A binder to this site had to cover a chemically mixed surface, where arginine, lysine and glutamate lay among exposed aromatic and aliphatic side chains on helices, short strands and loops. Burying the greasy parts meant also accommodating the charges beside them. The target was a DUF977 family protein from Enterobacteriaceae, possibly one domain of it, and the binder was a nanobody. All structures and outcomes here are computed predictions, untested by experiment.

Target sequence: MEQSLKKRILKYIRIMQPVKLSTLLSDLNIDRESYYAATLFLRQERKIIQAGRFGIFAGDEAYMEWRAKHGRQINNNVP

Starting nanobody: QVQLQESGGGLVQAGGSLRLSCAASGSISSADIVGWYRQAPGKQREFVAISEDDGLTYAGSVKGRFTISRDNAKNTVYLQMNSLEPEDTAVYYCNVYDAPYTYWGQGTQVTVSA

Predicted structure:
């Protein structure tokens, strides 16, 4: 059951990234407690990256690639 | 390189209260998630309380007894623990998640005697 939920969450994020937590919870029909109980190791092992208003990503590579295209413009190019 | 330092742990009798503090050495204003985790001997580390932009989330075993809060001026996160039970005995860790980076404190021991 827990591994099934972890797999559902990770698969969803791989397809929908970047995705907000509220959208994920609604689409998968789960509550926030269940999400955080199931995802501790996913986050600690960096299988998911949860970046606030930017959304949730499936791993470091996806997040770093996205951040390089968007995050640098927001943070580094503002005079 | 954010360093986190917990304080406020100790020995308390069942039914008592403790307030944990987590002071950050640098700004955590950009952090996506702040929270508290705990680990009892022989068990996996588990979430206790999480604060993010959309609100607060508690583990079921602590709802109604524990409260996470934040003091922006002091760059400090708190965990108020009321109605403590022996099952709350664990090392409590402060966690700051500033994606993709995770920062952990060293932990503070909380021991609740019957």
């Amino acid at each position: 059951m827990e591994q099934s939920l972890k797999k559902r969450i990770l698969k969803y994020i791989r397809i929908m990234q970047p995705v907000k937590l509220s959208t994920l919870l609604s689409d998968l029909n789960i509550d926030r407690e269940s999400y955080y109980a199931a995802t501790l190791f996913l986050r600690q092992e960096r299988k998911i990256i949860q970046a606030g208003r930017f959304g949730i990503f499936a791993g470091d590579e996806a997040y770093m690639e996205w951040r390089a295209k968007h995050g640098r413009q927001i943070n580094n190019n503002v005079p | 390189q954010v360093q986190l330092q917990e304080s406020g742990g100790g020995l308390v009798q069942a039914g008592g209260s403790l307030r944990l503090s987590c002071a950050a050495s640098g700004s955590i204003s950009s952090a996506d998630i702040v929270g508290w985790y705990r680990q009892a001997p022989g068990k996996q580390r588990e979430f206790v309380a999480i604060s993010e932009d959309d609100g607060l989330t508690y583990a079921g075993s602590v709802k109604g007894r524990f409260t996470i809060s934040r003091d922006n001026a002091k760059n400090t996160v708190y965990l108020q623990m009321n109605s403590l039970e022996p099952e709350d005995t664990a090392v409590y860790y402060c966690n700051v998640y500033d994606a993709p980076y995770t920062y952990w404190g060293q932990g503070t021991q909380v021991t609740v005697s019957a």

Numbering runs sequentially along each chain and follows no antibody scheme. At the start, the binder's CDR2 faced target R32 and Y36, its CDR1 and CDR3 met the strand around target Q50, and its framework lay along the helix from target E33 to Q44. Each trial edited the working design, the best binder so far, and was compared with it.

## Trial 1: Y58N and A99V

Binder Y58 in CDR2 grazed target E33, and A99 in CDR3 rested on target A51. With Y58N and A99V installed, the binder was predicted to be far inferior, and both edits were dropped. No reliable pose emerged. Branched valine may have crowded the target strand, but losing the tyrosine could also have mattered.

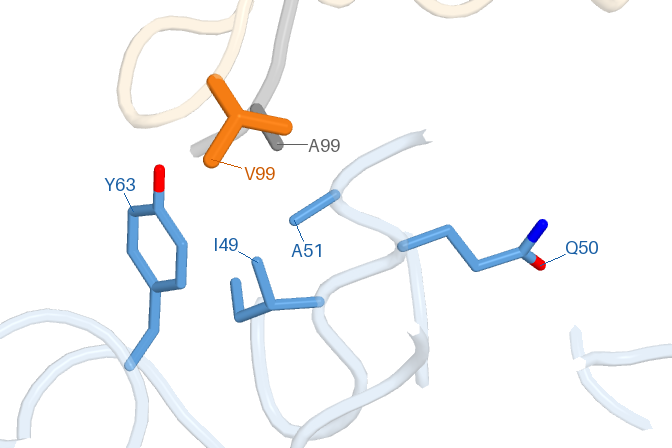
A99V beside target I49, Q50, A51 and Y63, with the old side chain gray, the new one orange and target residues blue. The close-ups each come from a single predicted structure, whose polar contacts are dashed; the text counts only contacts that most of the models share.

## Trial 2: Y97W

Binder Y97 in CDR3 lay against target R43 and Q50 and hydrogen-bonded to the Q50 backbone. Y97W rendered the binder less potent in the prediction and was discarded. Tryptophan kept the Q50 contacts but traded target R43 for I49, while binder R45 reached target L40. The larger ring probably fitted this partly charged spot less well.

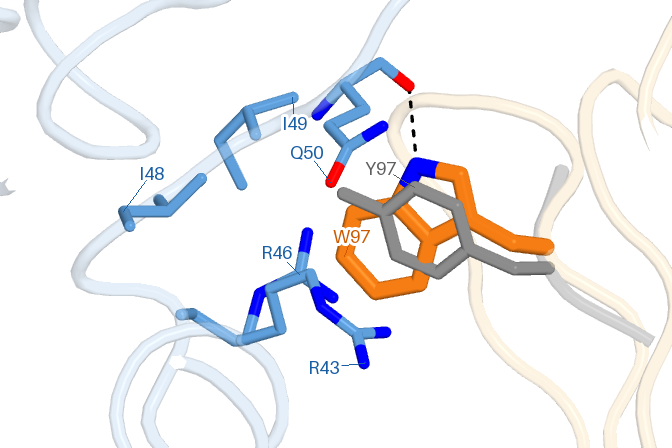
Y97W among target R43, R46, I49 and Q50.

## Trial 3: E52D

Binder E52 in CDR2 formed a salt bridge with target R32 and both hydrogen-bonded to and leaned on target Y36. Where E52D was made, predicted affinity climbed, and the edit entered the working design. Aspartate kept the same interactions, so they do not explain the gain. A shorter side chain may have held the carboxylate in place with less flexibility to lose on binding.

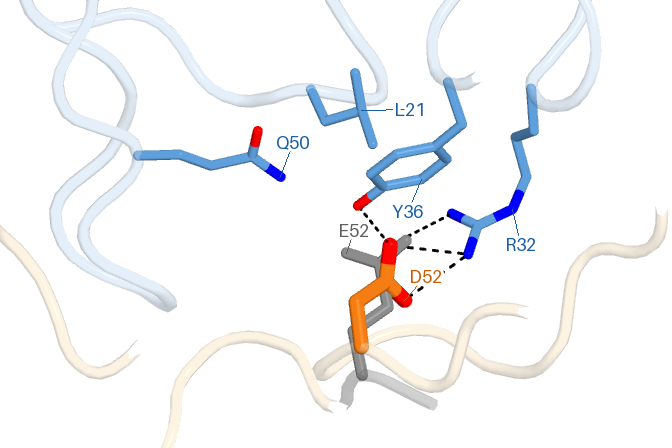
E52D with target L21, R32, Y36 and Q50.

## Trial 4: T57W and A99Q

Binder T57 in CDR2 hydrogen-bonded to target R32 and nestled against R32, E33 and Y36, while binder A99 touched target A51. The T57W and A99Q mutant looked like a large step backward in the model and was set aside. Tryptophan retained only packing against R32, and glutamine added target I49. Despite small gains elsewhere, binder F47 lost target Y36 and A37, and binder D32 lost target A51. Extra bulk at either position may have pried the surfaces apart.

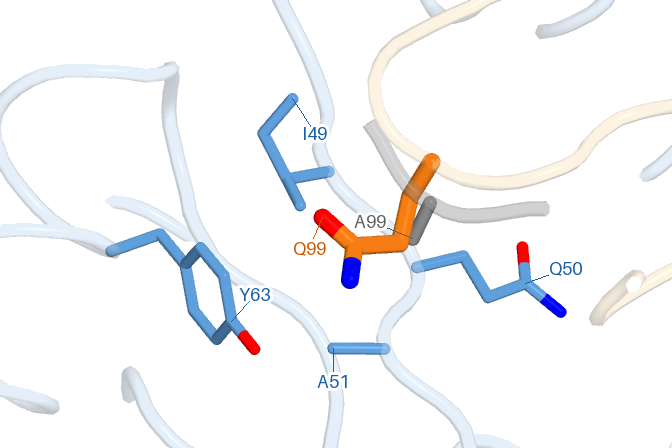
A99Q near target I49, Q50, A51 and Y63.

## Trial 5: D52G and D54K

In CDR2, binder D52 engaged target R32 and Y36, and D54 only brushed R32. With D52G and D54K installed, the binder was expected to be much poorer, and neither edit was kept. The model could not place it with confidence. Removing two acids and adding a lysine near target R32 and K20 plausibly turned attraction into repulsion, though the two effects could not be separated.

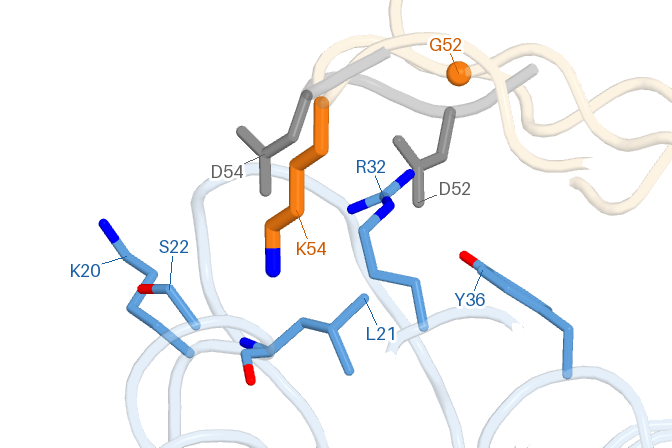
D52G and D54K, laid onto the earlier design's pose, near target K20, R32 and Y36.

## Trial 6: A99F

This edit changed only binder A99, the small CDR3 residue against target A51. A99F made the binder far less potent by prediction and was rejected. There was no dependable pose. The position probably lacked room for a ring, which strengthened the suspicion that the larger residues placed here earlier had also been costly.

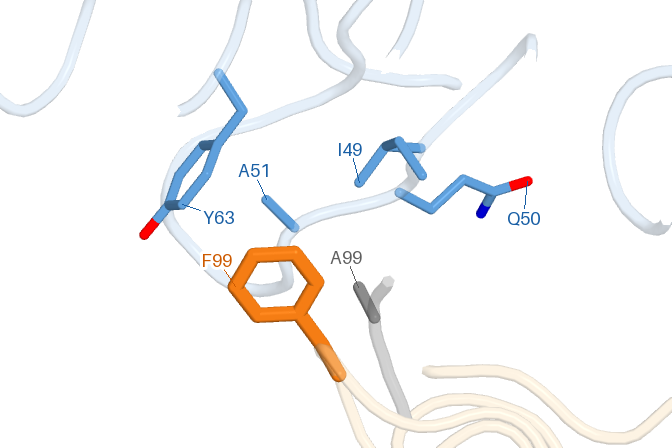
A99F beside target I49, Q50, A51 and Y63.

## Trial 7: L56I

Binder L56 in CDR2 made only glancing contact with target R32. Under L56I, computed affinity was about preserved, and leucine stayed. Isoleucine was just as peripheral, although binder D53 came to touch target G52. A side chain so little involved probably had little to gain from a change in branching.

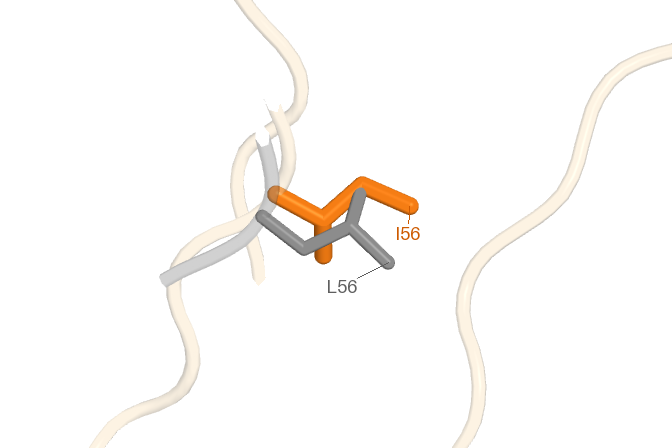
L56I, with no target residue close enough to be drawn.

## Trial 8: Y97R

Binder Y97 again offered its ring to target R43 and Q50 and a hydrogen bond to the Q50 backbone. The Y97R mutant looked like a major setback in the prediction and was not retained. Arginine bonded only to the backbone of target R43. Binder I33 lost target R43, and binder P100 lost target R46 and I49. A positive charge was probably unwelcome near two target arginines.

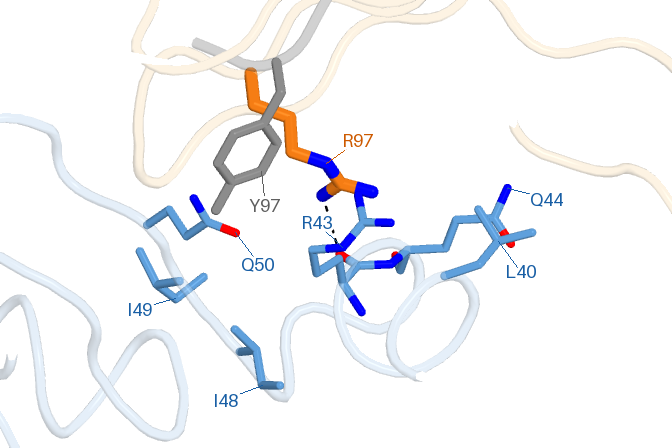
Y97R among target L40, R43, Q44 and Q50.

## Trial 9: G55E

Binder G55 in CDR2 hydrogen-bonded through its backbone to target R32. With G55E installed, the modelled binder proved inferior, so glycine remained. Glutamate lay against R32 without forming a salt bridge, and the hydrogen bonds to R32 from binder positions 55 and 57 both vanished. The loop may have needed a backbone shape that glycine adopts most easily.

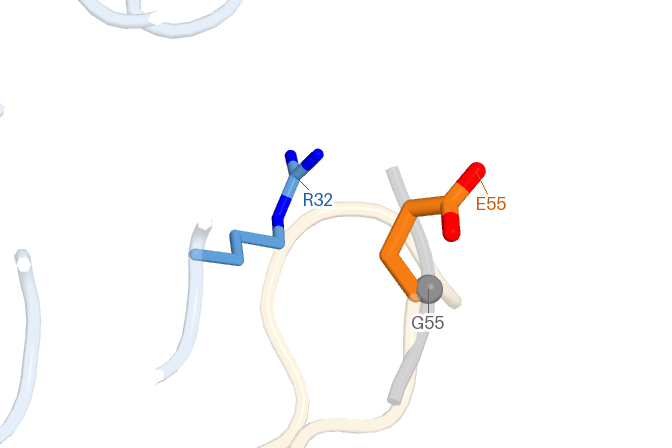
G55E next to target R32.

## Trial 10: T57F

Binder T57 supplied a hydrogen bond to target R32 and fitted against R32, E33 and Y36. T57F left the binder with weaker predicted binding and was dropped. Phenylalanine touched only R32. Binder D53 and D54 gained some packing, but binder F47 lost target A37. As with tryptophan, the ring seemed unable to replace a compact residue bearing a hydroxyl.

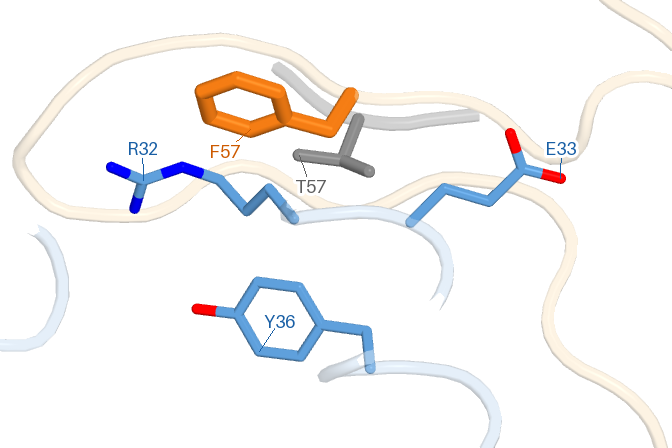
T57F with target R32, E33 and Y36.

## Trial 11: D32N and T57D

Binder D32 in CDR1 touched target A51 and hydrogen-bonded to the backbone of target G52, while binder T57 sat against target R32, E33 and Y36. Where D32N and T57D were made, predicted affinity slipped, and both were abandoned. Asparagine held no lasting contact, and binder I33 lost target R43. Aspartate at 57 formed a salt bridge with target R32 but left Y36 and sat beside the like-charged E33. Either edit could have outweighed the new bridge.

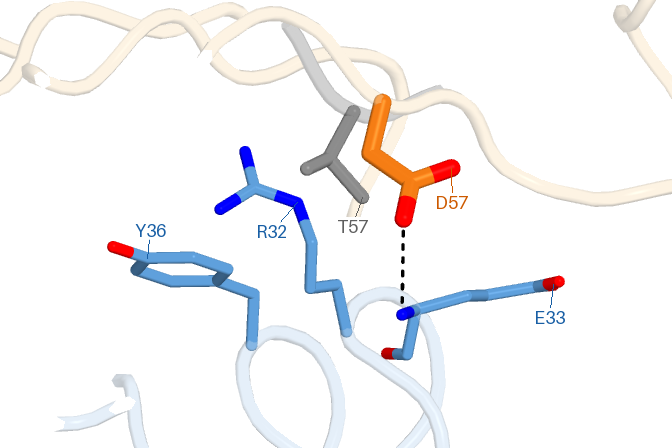
T57D against target R32, E33 and Y36.

## Trial 12: D53E and D54N

In CDR2, binder D53 hydrogen-bonded to the backbone of target R53, and binder D54 skimmed target R32. The D53E and D54N mutant looked like a wash in the model, and the working design stood. Glutamate exchanged the hydrogen bond for packing on target G52, and asparagine stayed marginal. The aspartate's charge at 54 had apparently been contributing little.

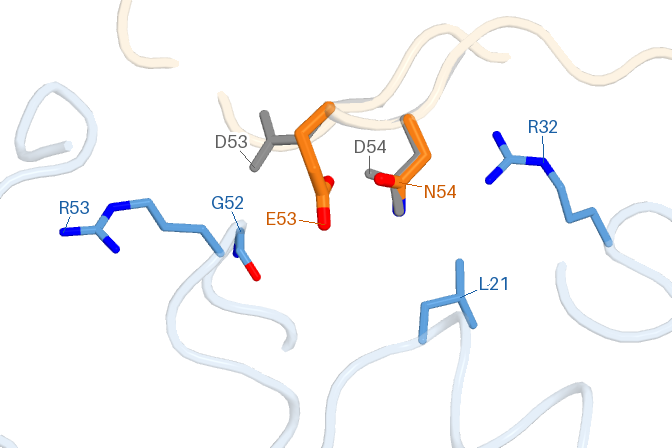
D53E and D54N near target L21, R32, G52 and R53.

## Trial 13: D52Q and D53E

Binder D52 held a salt bridge to target R32 and a hydrogen bond to target Y36, and binder D53 bonded to the backbone of target R53. With D52Q and D53E installed, the binder was predicted to be inferior, and neither was adopted. Glutamate kept the backbone bond, whereas glutamine merely rested on Y36. Loss of the salt bridge and hydrogen bond at 52 was the likelier cause.

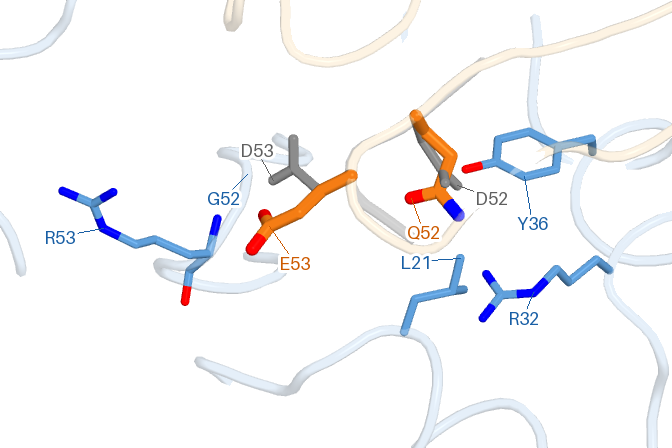
D52Q and D53E with target R32, Y36, G52 and R53.

## Trial 14: Y97Q and A99I

In CDR3, binder Y97 contacted target R43 and Q50, and binder A99 contacted target A51. Together, Y97Q and A99I lowered the modelled potency and were discarded. Glutamine found no stable partner, while isoleucine spread across target I49, A51 and Y63. Other contacts shifted, with binder D32 losing target A51 and binder I33 losing target R43. A larger residue could evidently be modelled at 99, but its extra packing apparently did not repay the losses.

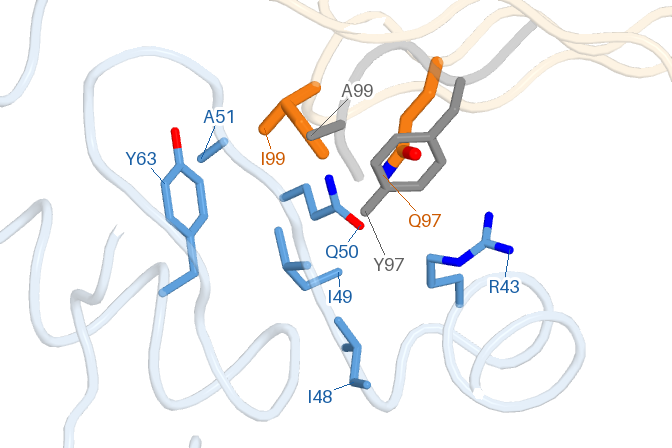
Y97Q and A99I among target R43, I49, Q50, A51 and Y63.

## Trial 15: Y101W

Binder Y101 in CDR3 scarcely reached target R46. Where Y101W was made, expected affinity was essentially unchanged, and tyrosine was retained. Tryptophan did settle against R46, but a contact at the rim may have been too exposed to add much.

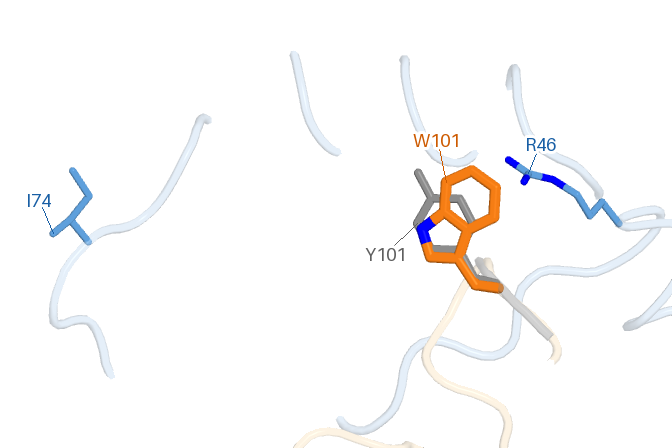
Y101W near target R46 and I74.

## Trial 16: D53E

Binder D53, bonded to the backbone of target R53, was now edited alone. The D53E mutant looked about even in the prediction and was not taken forward. Glutamate again gave up that bond and touched target G52. The position seemed to tolerate either acid, which pointed further to D52Q as the liability in trial 13.

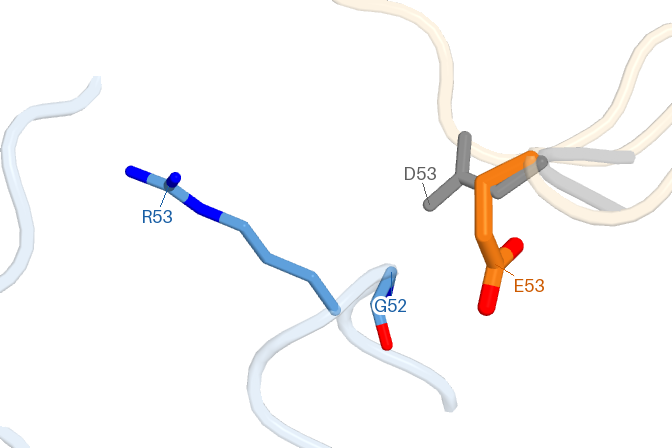
D53E beside target G52 and R53.

## Trial 17: D54E

Binder D54 had only slight contact with target R32. With D54E installed, the binder was predicted to be superior and became the working design. Glutamate formed a salt bridge with target K20, packed against K20 and S22, and hydrogen-bonded to S22 and to the backbones of L21 and S22. Binder D53 also paired with target K20, although binder T57 lost target E33. One more methylene probably let the carboxylate reach the start of a target helix, where exposed backbone NH groups suit a negative charge.

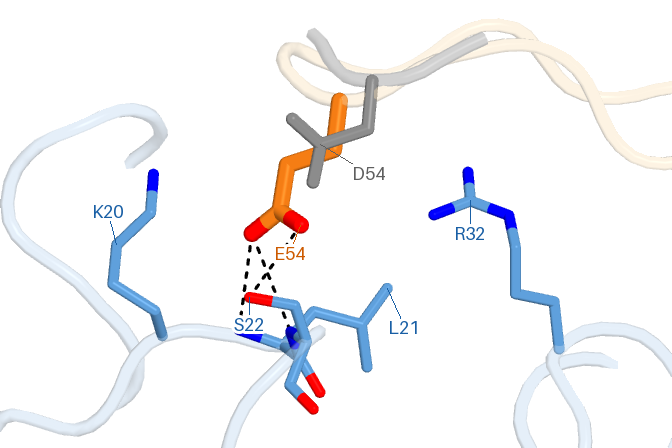
D54E with target K20, L21, S22 and R32.

## Trial 18: Y97D and T102S

In CDR3, binder Y97 lay on target R43 and Q50 and bonded to the Q50 backbone, while binder T102 grazed target R43 and Q44. Y97D and T102S raised the predicted potency, and both were kept. Aspartate replaced the tyrosine's contacts with a salt bridge to target R46, which serine also touched. Binder P100 exchanged packing on target R46 and I49 for a backbone hydrogen bond to R46, and binder A99 reached target Y63. Charge pairing would fit the opposite result with arginine at 97, but neither edit was tested alone.

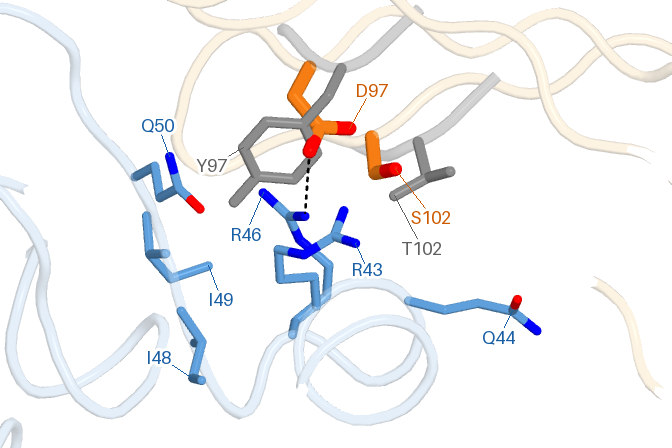
Y97D and T102S among target R43, Q44, R46 and Q50.

## The resulting design and the target's preferences

The best design overall carried E52D, D54E, Y97D and T102S. Its predicted binding was far better than that of the start, and its interface was modelled with confidence.

Final nanobody: QVQLQESGGGLVQAGGSLRLSCAASGSISSADIVGWYRQAPGKQREFVAISDDEGLTYAGSVKGRFTISRDNAKNTVYLQMNSLEPEDTAVYYCNVDDAPYSYWGQGTQVTVSA

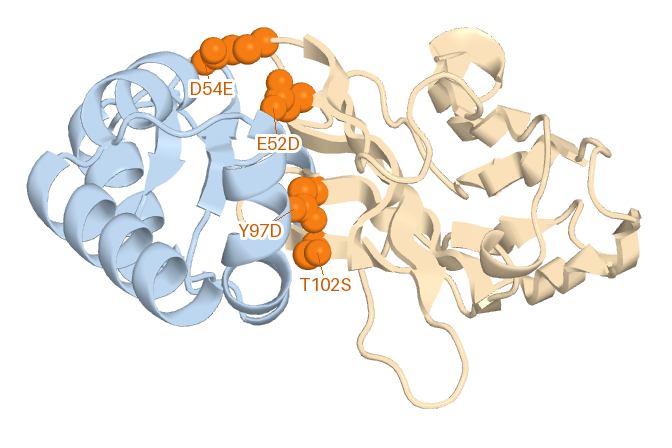
The final complex, with the target pale blue, the binder pale orange and side chains that differ from the start as orange spheres.

The predictions favored acids of the right length facing the target's basic residues. Binder 52 did best as aspartate against target R32 and Y36, and binder 54 as glutamate reaching target K20, L21 and S22. Binder 53 accepted either acid. Aspartate at binder 97, together with serine at 102, suited target R46.

Around these charges, the predictions favored keeping binder G55 and T57 at target R32, binder A99 at target A51, and probably binder D32 at target G52. Framework residues Y37, Q44, F47 and W104 covered the target helix, and binder K63 paired with target E33, though none of these was varied.

The changes to avoid were rings at binder 57 or 99, tryptophan or arginine at 97, and probably loss of the acid at 52 or a lysine at 54. Negative charge was not favored everywhere, since glutamate at 55 cost hydrogen bonds and the design with aspartate at 57 also fell behind. Conservative edits at the peripheral binder positions 56 and 101 made little predicted difference.